The binder covered a patch of loops and strands on its target, a PTS EIIB type-1 domain-containing protein from Pasteurellaceae. The binding effects described here, like the structures, were computed rather than measured.

Target sequence: MFGLFKKTTKTESNETLPIDPADLLKALGGEGNIEQISSCITRLRAKLKDLSKVDSEALKTLGAAEVVNVSSGVQAIFGPLSADYAQALNKLLTKE

Starting binder, an 87-residue minibinder: SKEEIIEIIETLIELFKEMEADSEDAIEAFKKIAKMLKGIAKELGGLEKDETFAKAFKMLDEVDDDPQDIYDILYFIALELKKKLKN

Helix 4 of the binder initially lay across target Ile41, Thr42, Ala65 and Ile77 through Pro80, with polar links to target Arg43 and Glu66. Helix 3 leaned on target Ile41 and Pro80. Each mutant was built from and compared with the parent sequence, the best design up to that point.

## Mutant 1

With p.Ile5Ser, p.Asp61Gly and p.Glu62Lys, the target was predicted to be held about equally tightly. These positions, one in helix 1 and two in helix 3, made no lasting target contact before or after. The parent sequence was kept.

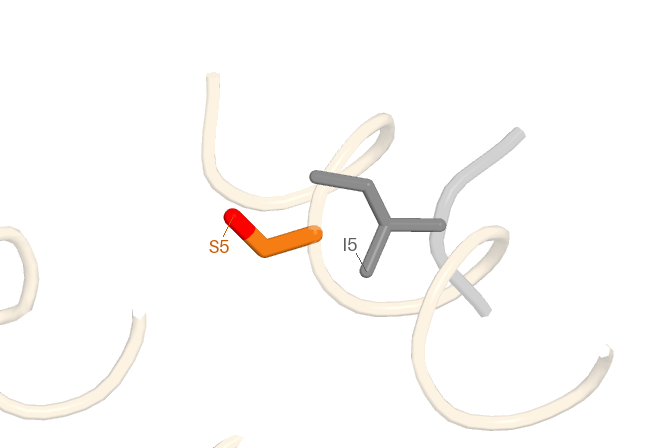
The p.Ile5Ser site, with no target residue close enough to draw; close-ups show old side chains gray, new ones orange and target residues blue. Here and below, any dashes link polar atoms that lie close in one sampled model; the description keeps to bonds found in a majority of the models.

## Mutant 2

Carrying p.Ile73Met, the binder formed a stronger predicted interaction than the parent sequence. In helix 4, isoleucine had touched target Ile41; methionine reached target Thr42, Gly79 and Pro80, perhaps because it is longer and more flexible.

The binder shifted. Its Lys55 gained a hydrogen bond to the target's Pro80 backbone and a salt bridge to target Asp84, and its Asp72 hydrogen-bonded to target Thr42. Binder Phe76 lost touch with target Thr42 and Ile77. This mutant became the parent sequence.

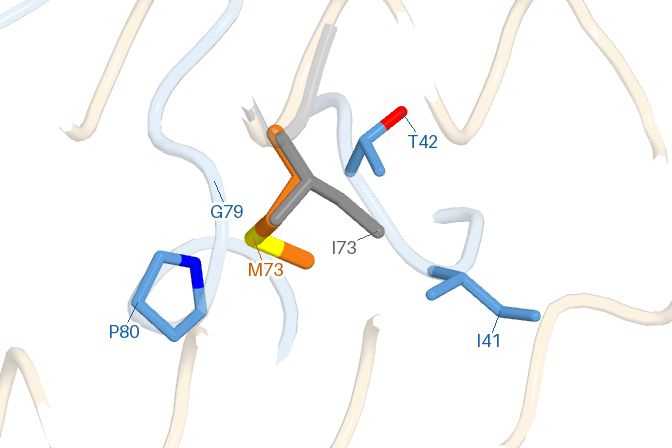
p.Ile73Met with target Ile41, Thr42, Gly79 and Pro80, the old binder overlaid on the new pose.

## Mutant 3

For p.Phe76Leu with p.Leu79Phe, predicted binding deteriorated sharply. In helix 4, Phe76 had rested on target Phe78, Gly79 and Pro80, and Leu79 on target Ala65. The mutant could not be placed reliably and was dropped. Losing a broad ring at one site or crowding the other could have been responsible.

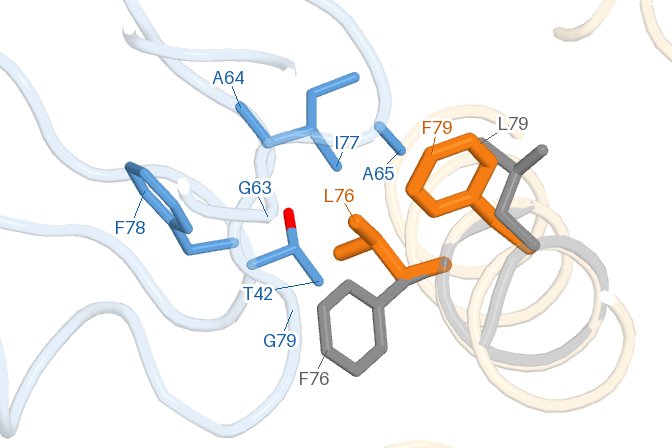
p.Phe76Leu and p.Leu79Phe overlaid on the earlier pose, with target Thr42, Gly63 to Ala65 and Ile77 to Gly79.

## Mutant 4

In the modelled complex, p.Asp72Phe with p.Leu79Phe bound far less favorably than the parent sequence. Helix 4's Asp72 had hydrogen-bonded to target Thr42, paired with target Arg43 and touched target Ile77. Phenylalanine can make neither polar link, but the bulkier residue facing target Ala65 was also suspect. The pose was uncertain, and both substitutions were discarded.

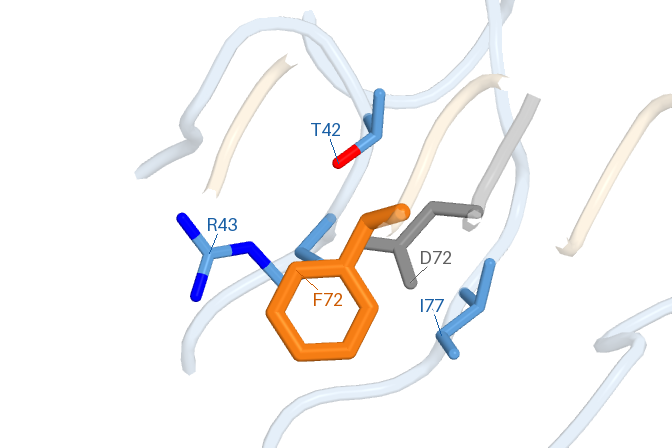
p.Asp72Phe with target Thr42, Arg43 and Ile77.

## Mutant 5

With p.Glu24Pro, p.Met36Lys and p.Pro67Ser, the target was expected to be held more weakly. None of these residues, in helices 2 and 4, had consistently touched the target, and the mutant gave no dependable pose. Contacts did not explain the loss, though a disturbed binder fold might. The parent sequence stayed.

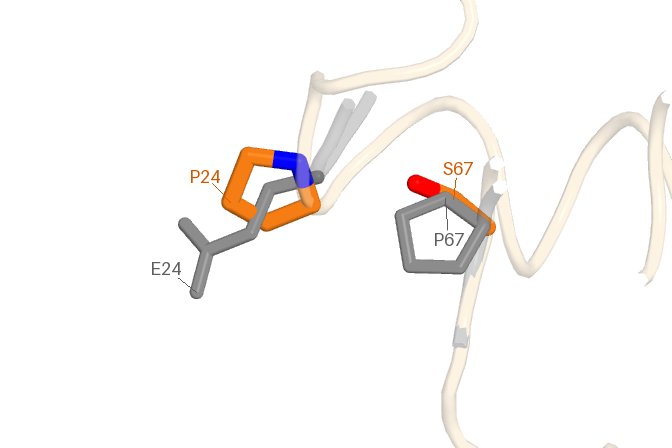
p.Glu24Pro and p.Pro67Ser overlaid on the earlier pose, with no target residue close enough to draw.

## Mutant 6

Carrying p.Gln68Asp, p.Asp69Ser and p.Phe76Ser, the binder formed a much weaker predicted interaction. Along helix 4, Gln68 had lain against target Arg43, Asp69 had grazed target Ile41 and Thr42, and Phe76 had covered target Phe78 to Pro80. No reliable pose emerged, and the set was dropped. Replacing the ring with a small polar group was a plausible cause, though not an isolated one.

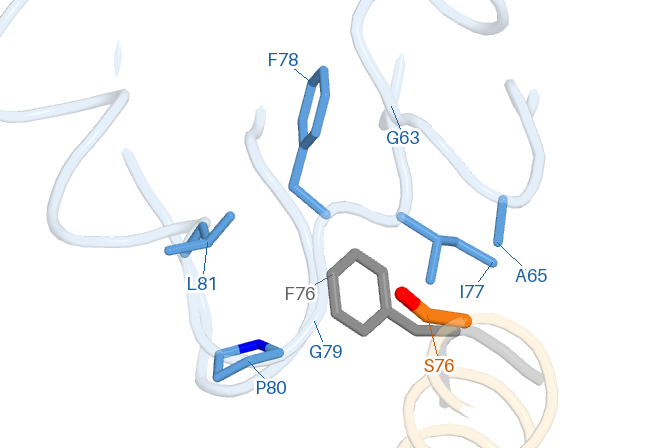
p.Phe76Ser overlaid on the earlier pose, with target Gly63, Ala65 and Ile77 to Leu81.

## Mutant 7

For p.Lys55Arg with p.Ala56Leu, binding probably deteriorated in the model. Both original helix 3 residues had rested on target Pro80, with Lys55 also bonding to its backbone and to target Asp84. Arginine kept the charge, but either larger side chain might have fitted poorly. The placement was uncertain, and neither was retained.

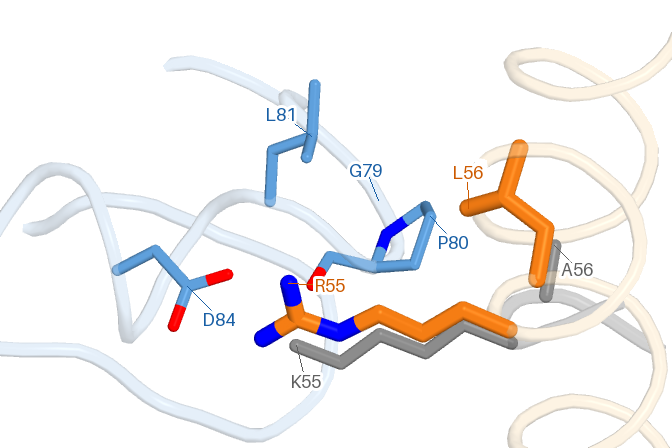
p.Lys55Arg and p.Ala56Leu overlaid on the earlier pose, with target Gly79, Pro80, Leu81 and Asp84.

## Mutant 8

In the modelled complex, p.Asp69Gln bound less favorably than the parent sequence, which was kept. The helix 4 aspartate had only brushed target Ile41 and Thr42, and the glutamine mutant had no trustworthy pose. Such faint contacts did not account for the decline.

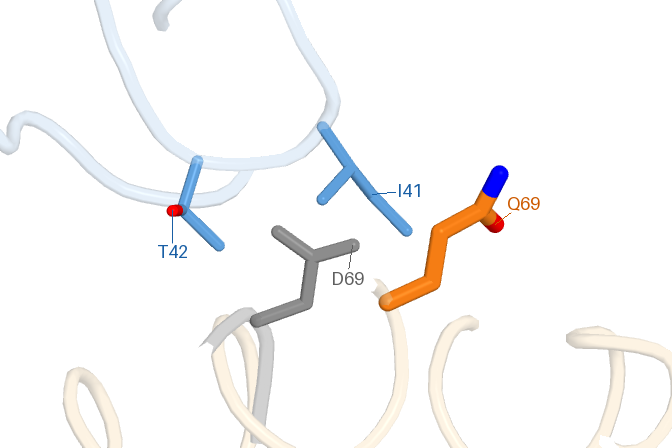
p.Asp69Gln with target Ile41 and Thr42.

## Mutant 9

With p.Lys55Phe, p.Tyr75Gln and p.Leu79Asn, the target was predicted to be held far more weakly. The set removed the helix 3 charge facing target Asp84 and put polar amides where two helix 4 residues had covered target Ala65. Either loss could have mattered, but no dependable pose was available to interpret. The mutant was discarded.

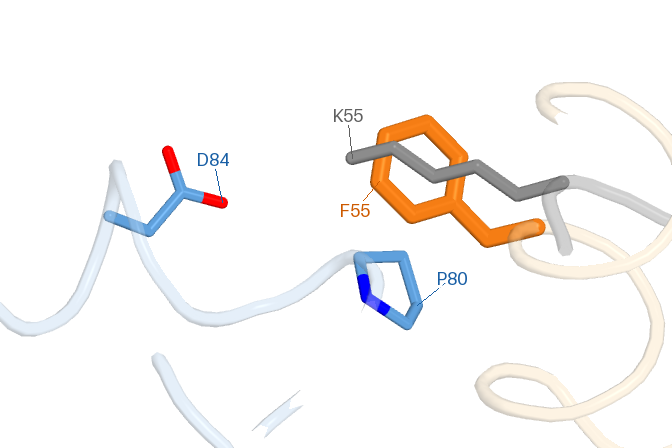
p.Lys55Phe with target Pro80 and Asp84.

## Mutant 10

Carrying p.Phe76Trp and p.Lys83Arg, both in helix 4, the binder formed a stronger predicted interaction. Tryptophan preserved phenylalanine's packing on target Phe78 to Pro80, added target Ala65 and hydrogen-bonded to the backbone of target Gly63 and Phe78. Lysine had barely reached target Lys60 and Gly63, whereas arginine hydrogen-bonded to the backbone of both and of target Ala64. Binder Thr52 also met target Leu81.

Indole and guanidinium groups both donate hydrogen bonds, which likely suited the exposed backbone here, although their contributions were not separated. Both entered the parent sequence.

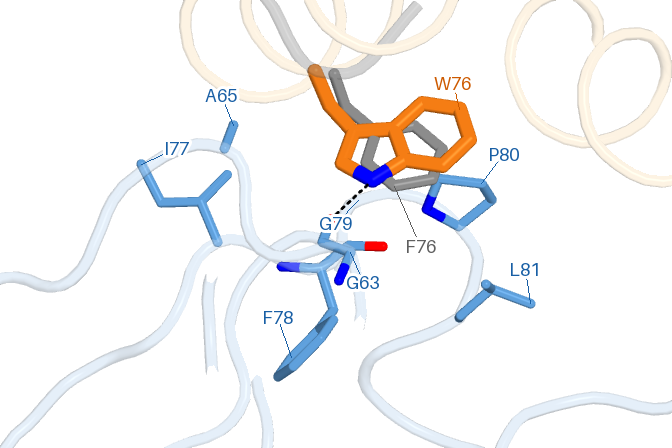
p.Phe76Trp with target Gly63, Ala65 and Ile77 to Leu81.

## Mutant 11

For p.Phe53Leu with p.Leu79Val, predicted binding improved. Position 53 in helix 3 stayed clear of the target, while valine in helix 4 kept leucine's contact with target Ala65. Binder Tyr75 gained packing on target Glu66 and binder Trp76 on target Ile77, but binder Thr52 left target Leu81. Smaller side chains may have let helix 4 settle better. Both were carried forward.

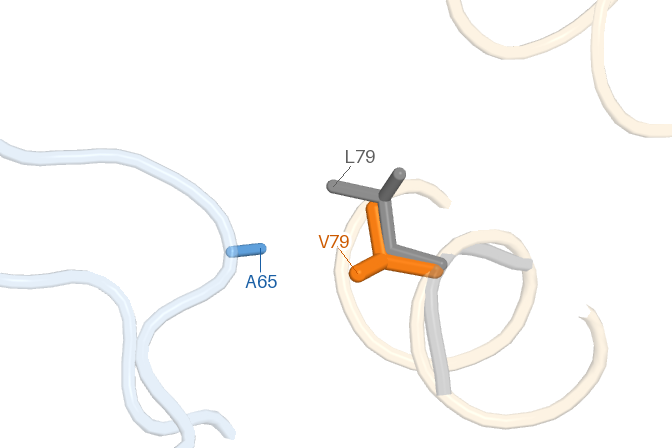
p.Leu79Val with target Ala65.

## Mutant 12

In the modelled complex, p.Ala26Ser with p.Asp69Gln bound about as favorably as the parent sequence, which stayed. Position 26 in helix 2 had no steady target contact. Gln69 now packed on target Ile41 and Thr42, which aspartate had only skimmed. The pair brought no net gain, but the decline seen in mutant 8 did not recur.

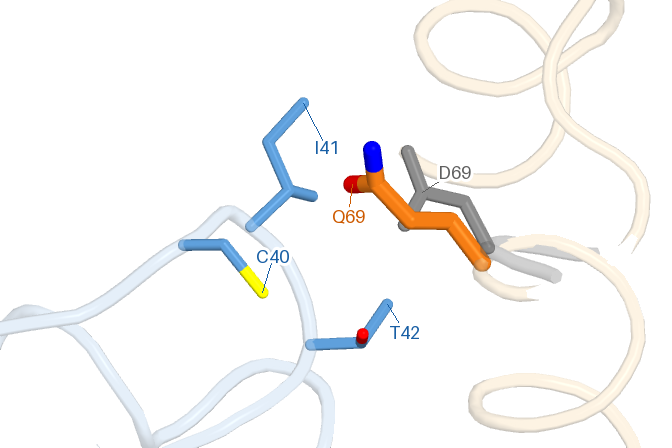
p.Asp69Gln with target Cys40, Ile41 and Thr42.

## Mutant 13

With p.Gln68Asn and p.Tyr75Phe in helix 4, the target was expected to be held about equally tightly. Asn68 lost a marginal contact with target Arg43. Phe75 gave up tyrosine's hydrogen bond to target Glu66 but still packed there and on target Ala65, adding target Ile77. Binder Thr52 regained target Leu81, while binder Met59 left target Ile41. The hydroxyl seemed dispensable, and the parent sequence was unchanged.

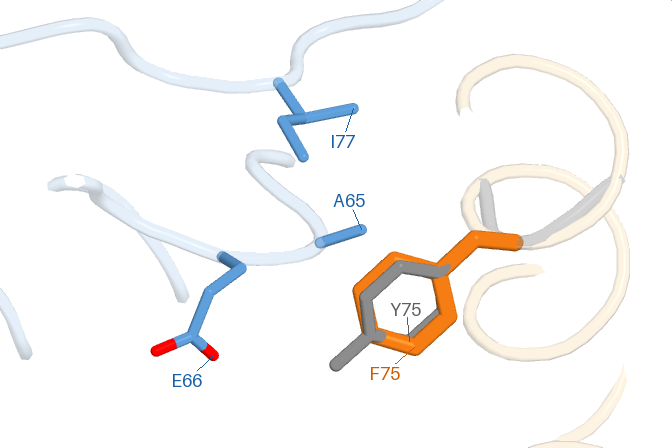
p.Tyr75Phe with target Ala65, Glu66 and Ile77, the old binder overlaid on the new pose.

## Mutant 14

Carrying p.Glu43Ser and p.Tyr75Leu, the binder formed a stronger predicted interaction. Binder position 43, in helix 2, remained off the interface. Leu75 kept the packing on target Ala65 and Glu66 without the hydrogen bond, and binder Trp76 lost target Ile77. Binder Lys17 in helix 1 gained a salt bridge to target Glu66, possibly because the smaller leucine left it room. The pair joined the parent sequence.

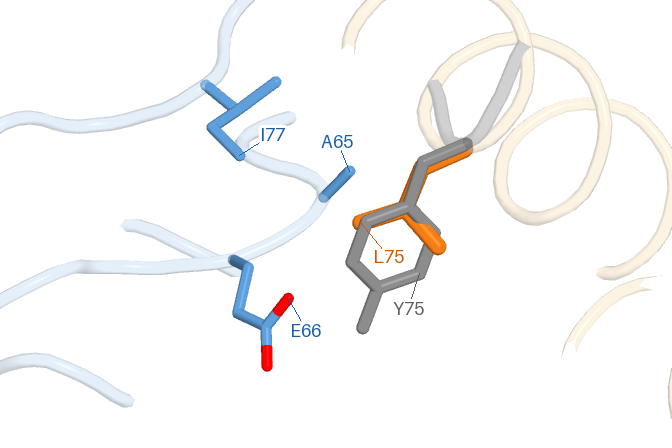
p.Tyr75Leu with target Ala65, Glu66 and Ile77.

## Mutant 15

For p.Glu10Asn, p.Val63Ile and p.Asp69Gln, binding probably improved in the model. Position 10 in helix 1 made no lasting contact. In the binder loop before helix 4, Ile63 reached target Ile41, which valine had not. Gln69 added target Ile41 to aspartate's contact with target Thr42, and binder Met73 again met target Thr42.

Fuller cover of the hydrophobic target Ile41 may have helped, but glutamine's mixed history suggested that its effect depended on context. All three were carried forward.

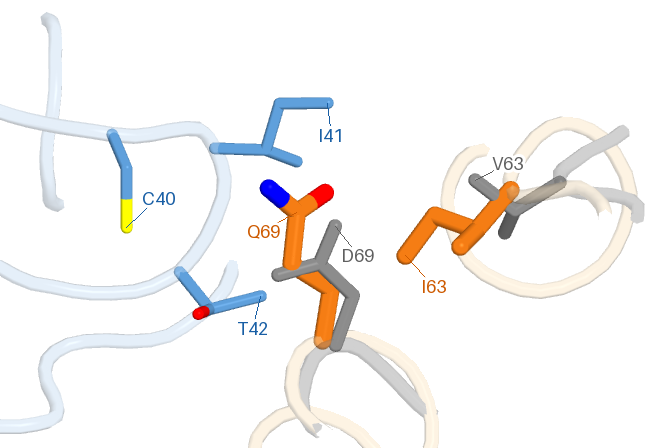
p.Asp69Gln and p.Val63Ile with target Cys40, Ile41 and Thr42.

## Mutant 16

In the modelled complex, p.Gly45Glu, p.Thr52Ile and p.Lys55Arg together bound about as favorably as the parent sequence. Loop position 45 stayed clear of the target. In helix 3, Ile52 packed on target Pro18 and Leu81, where threonine had grazed target Pro80 and Leu81. Arg55 kept the salt bridge to target Asp84 but lost target Pro80, and binder Ile63 left target Ile41. Gains and losses may have cancelled, and none of the three was adopted.

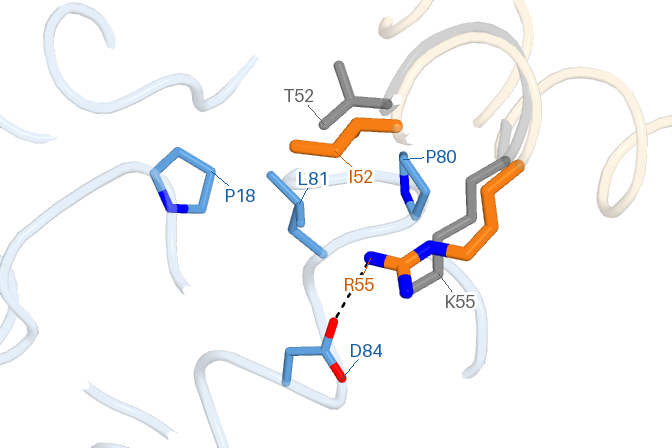
p.Lys55Arg and p.Thr52Ile with target Pro18, Pro80, Leu81 and Asp84.

## Mutant 17

With p.Lys55Tyr and p.Arg83Gln, the target was predicted to be held more weakly. Tyr55 in helix 3 still touched target Pro80 but lost the backbone hydrogen bond and the salt bridge to target Asp84. Gln83 in helix 4 kept none of arginine's bonds to target Lys60, Gly63 and Ala64. Binder Thr52 gained target Leu81, while binder Ile63 lost target Ile41. The missing polar links at either site could explain the decline, and the parent sequence stayed.

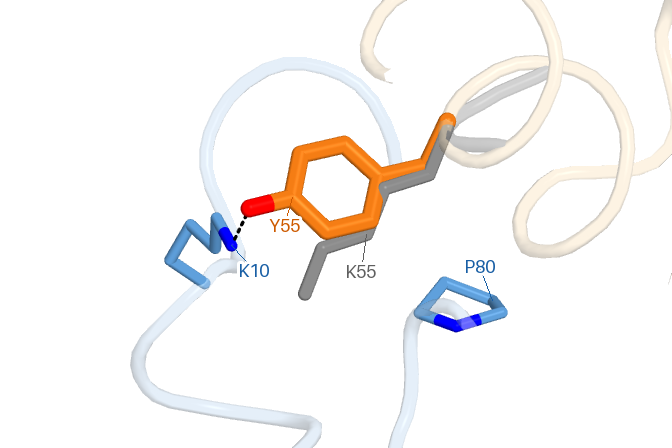
p.Lys55Tyr with target Lys10 and Pro80, the old binder overlaid on the new pose.

## The resulting design

Mutant 15 was the best overall, with a confidently modelled interface and far better predicted binding than the starting binder.

Final sequence: SKEEIIEIINTLIELFKEMEADSEDAIEAFKKIAKMLKGIAKSLGGLEKDETLAKAFKMLDEIDDDPQQIYDMLLWIAVELKRKLKN

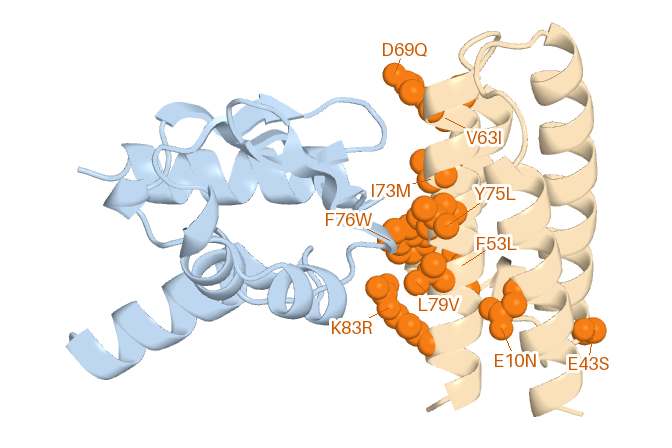
The final complex, with the target pale blue, the binder pale orange and side chains that differ from the start as orange spheres.

## What the predictions favored

The predictions favored a helix 4 with flexible, nonpolar Met73 and a large aromatic at position 76, preferably tryptophan, over the target's Phe78 to Pro80 loop. Modest aliphatic residues, binder Leu75 and Val79, suited target Ala65, while binder Ile63 and, less certainly, Gln69 suited target Ile41.

Around this packing they favored charged partners: binder Asp72 for target Thr42 and Arg43, binder Lys55 for target Asp84 and the Pro80 backbone, binder Lys17 for target Glu66, and binder Arg83 for the backbone of target Lys60, Gly63 and Ala64.

Most of these preferences came from combined substitutions. With that caveat, the predictions argued against shrinking binder position 76, placing phenylalanine or asparagine at 79, or removing the charge at 55, 72 or 83.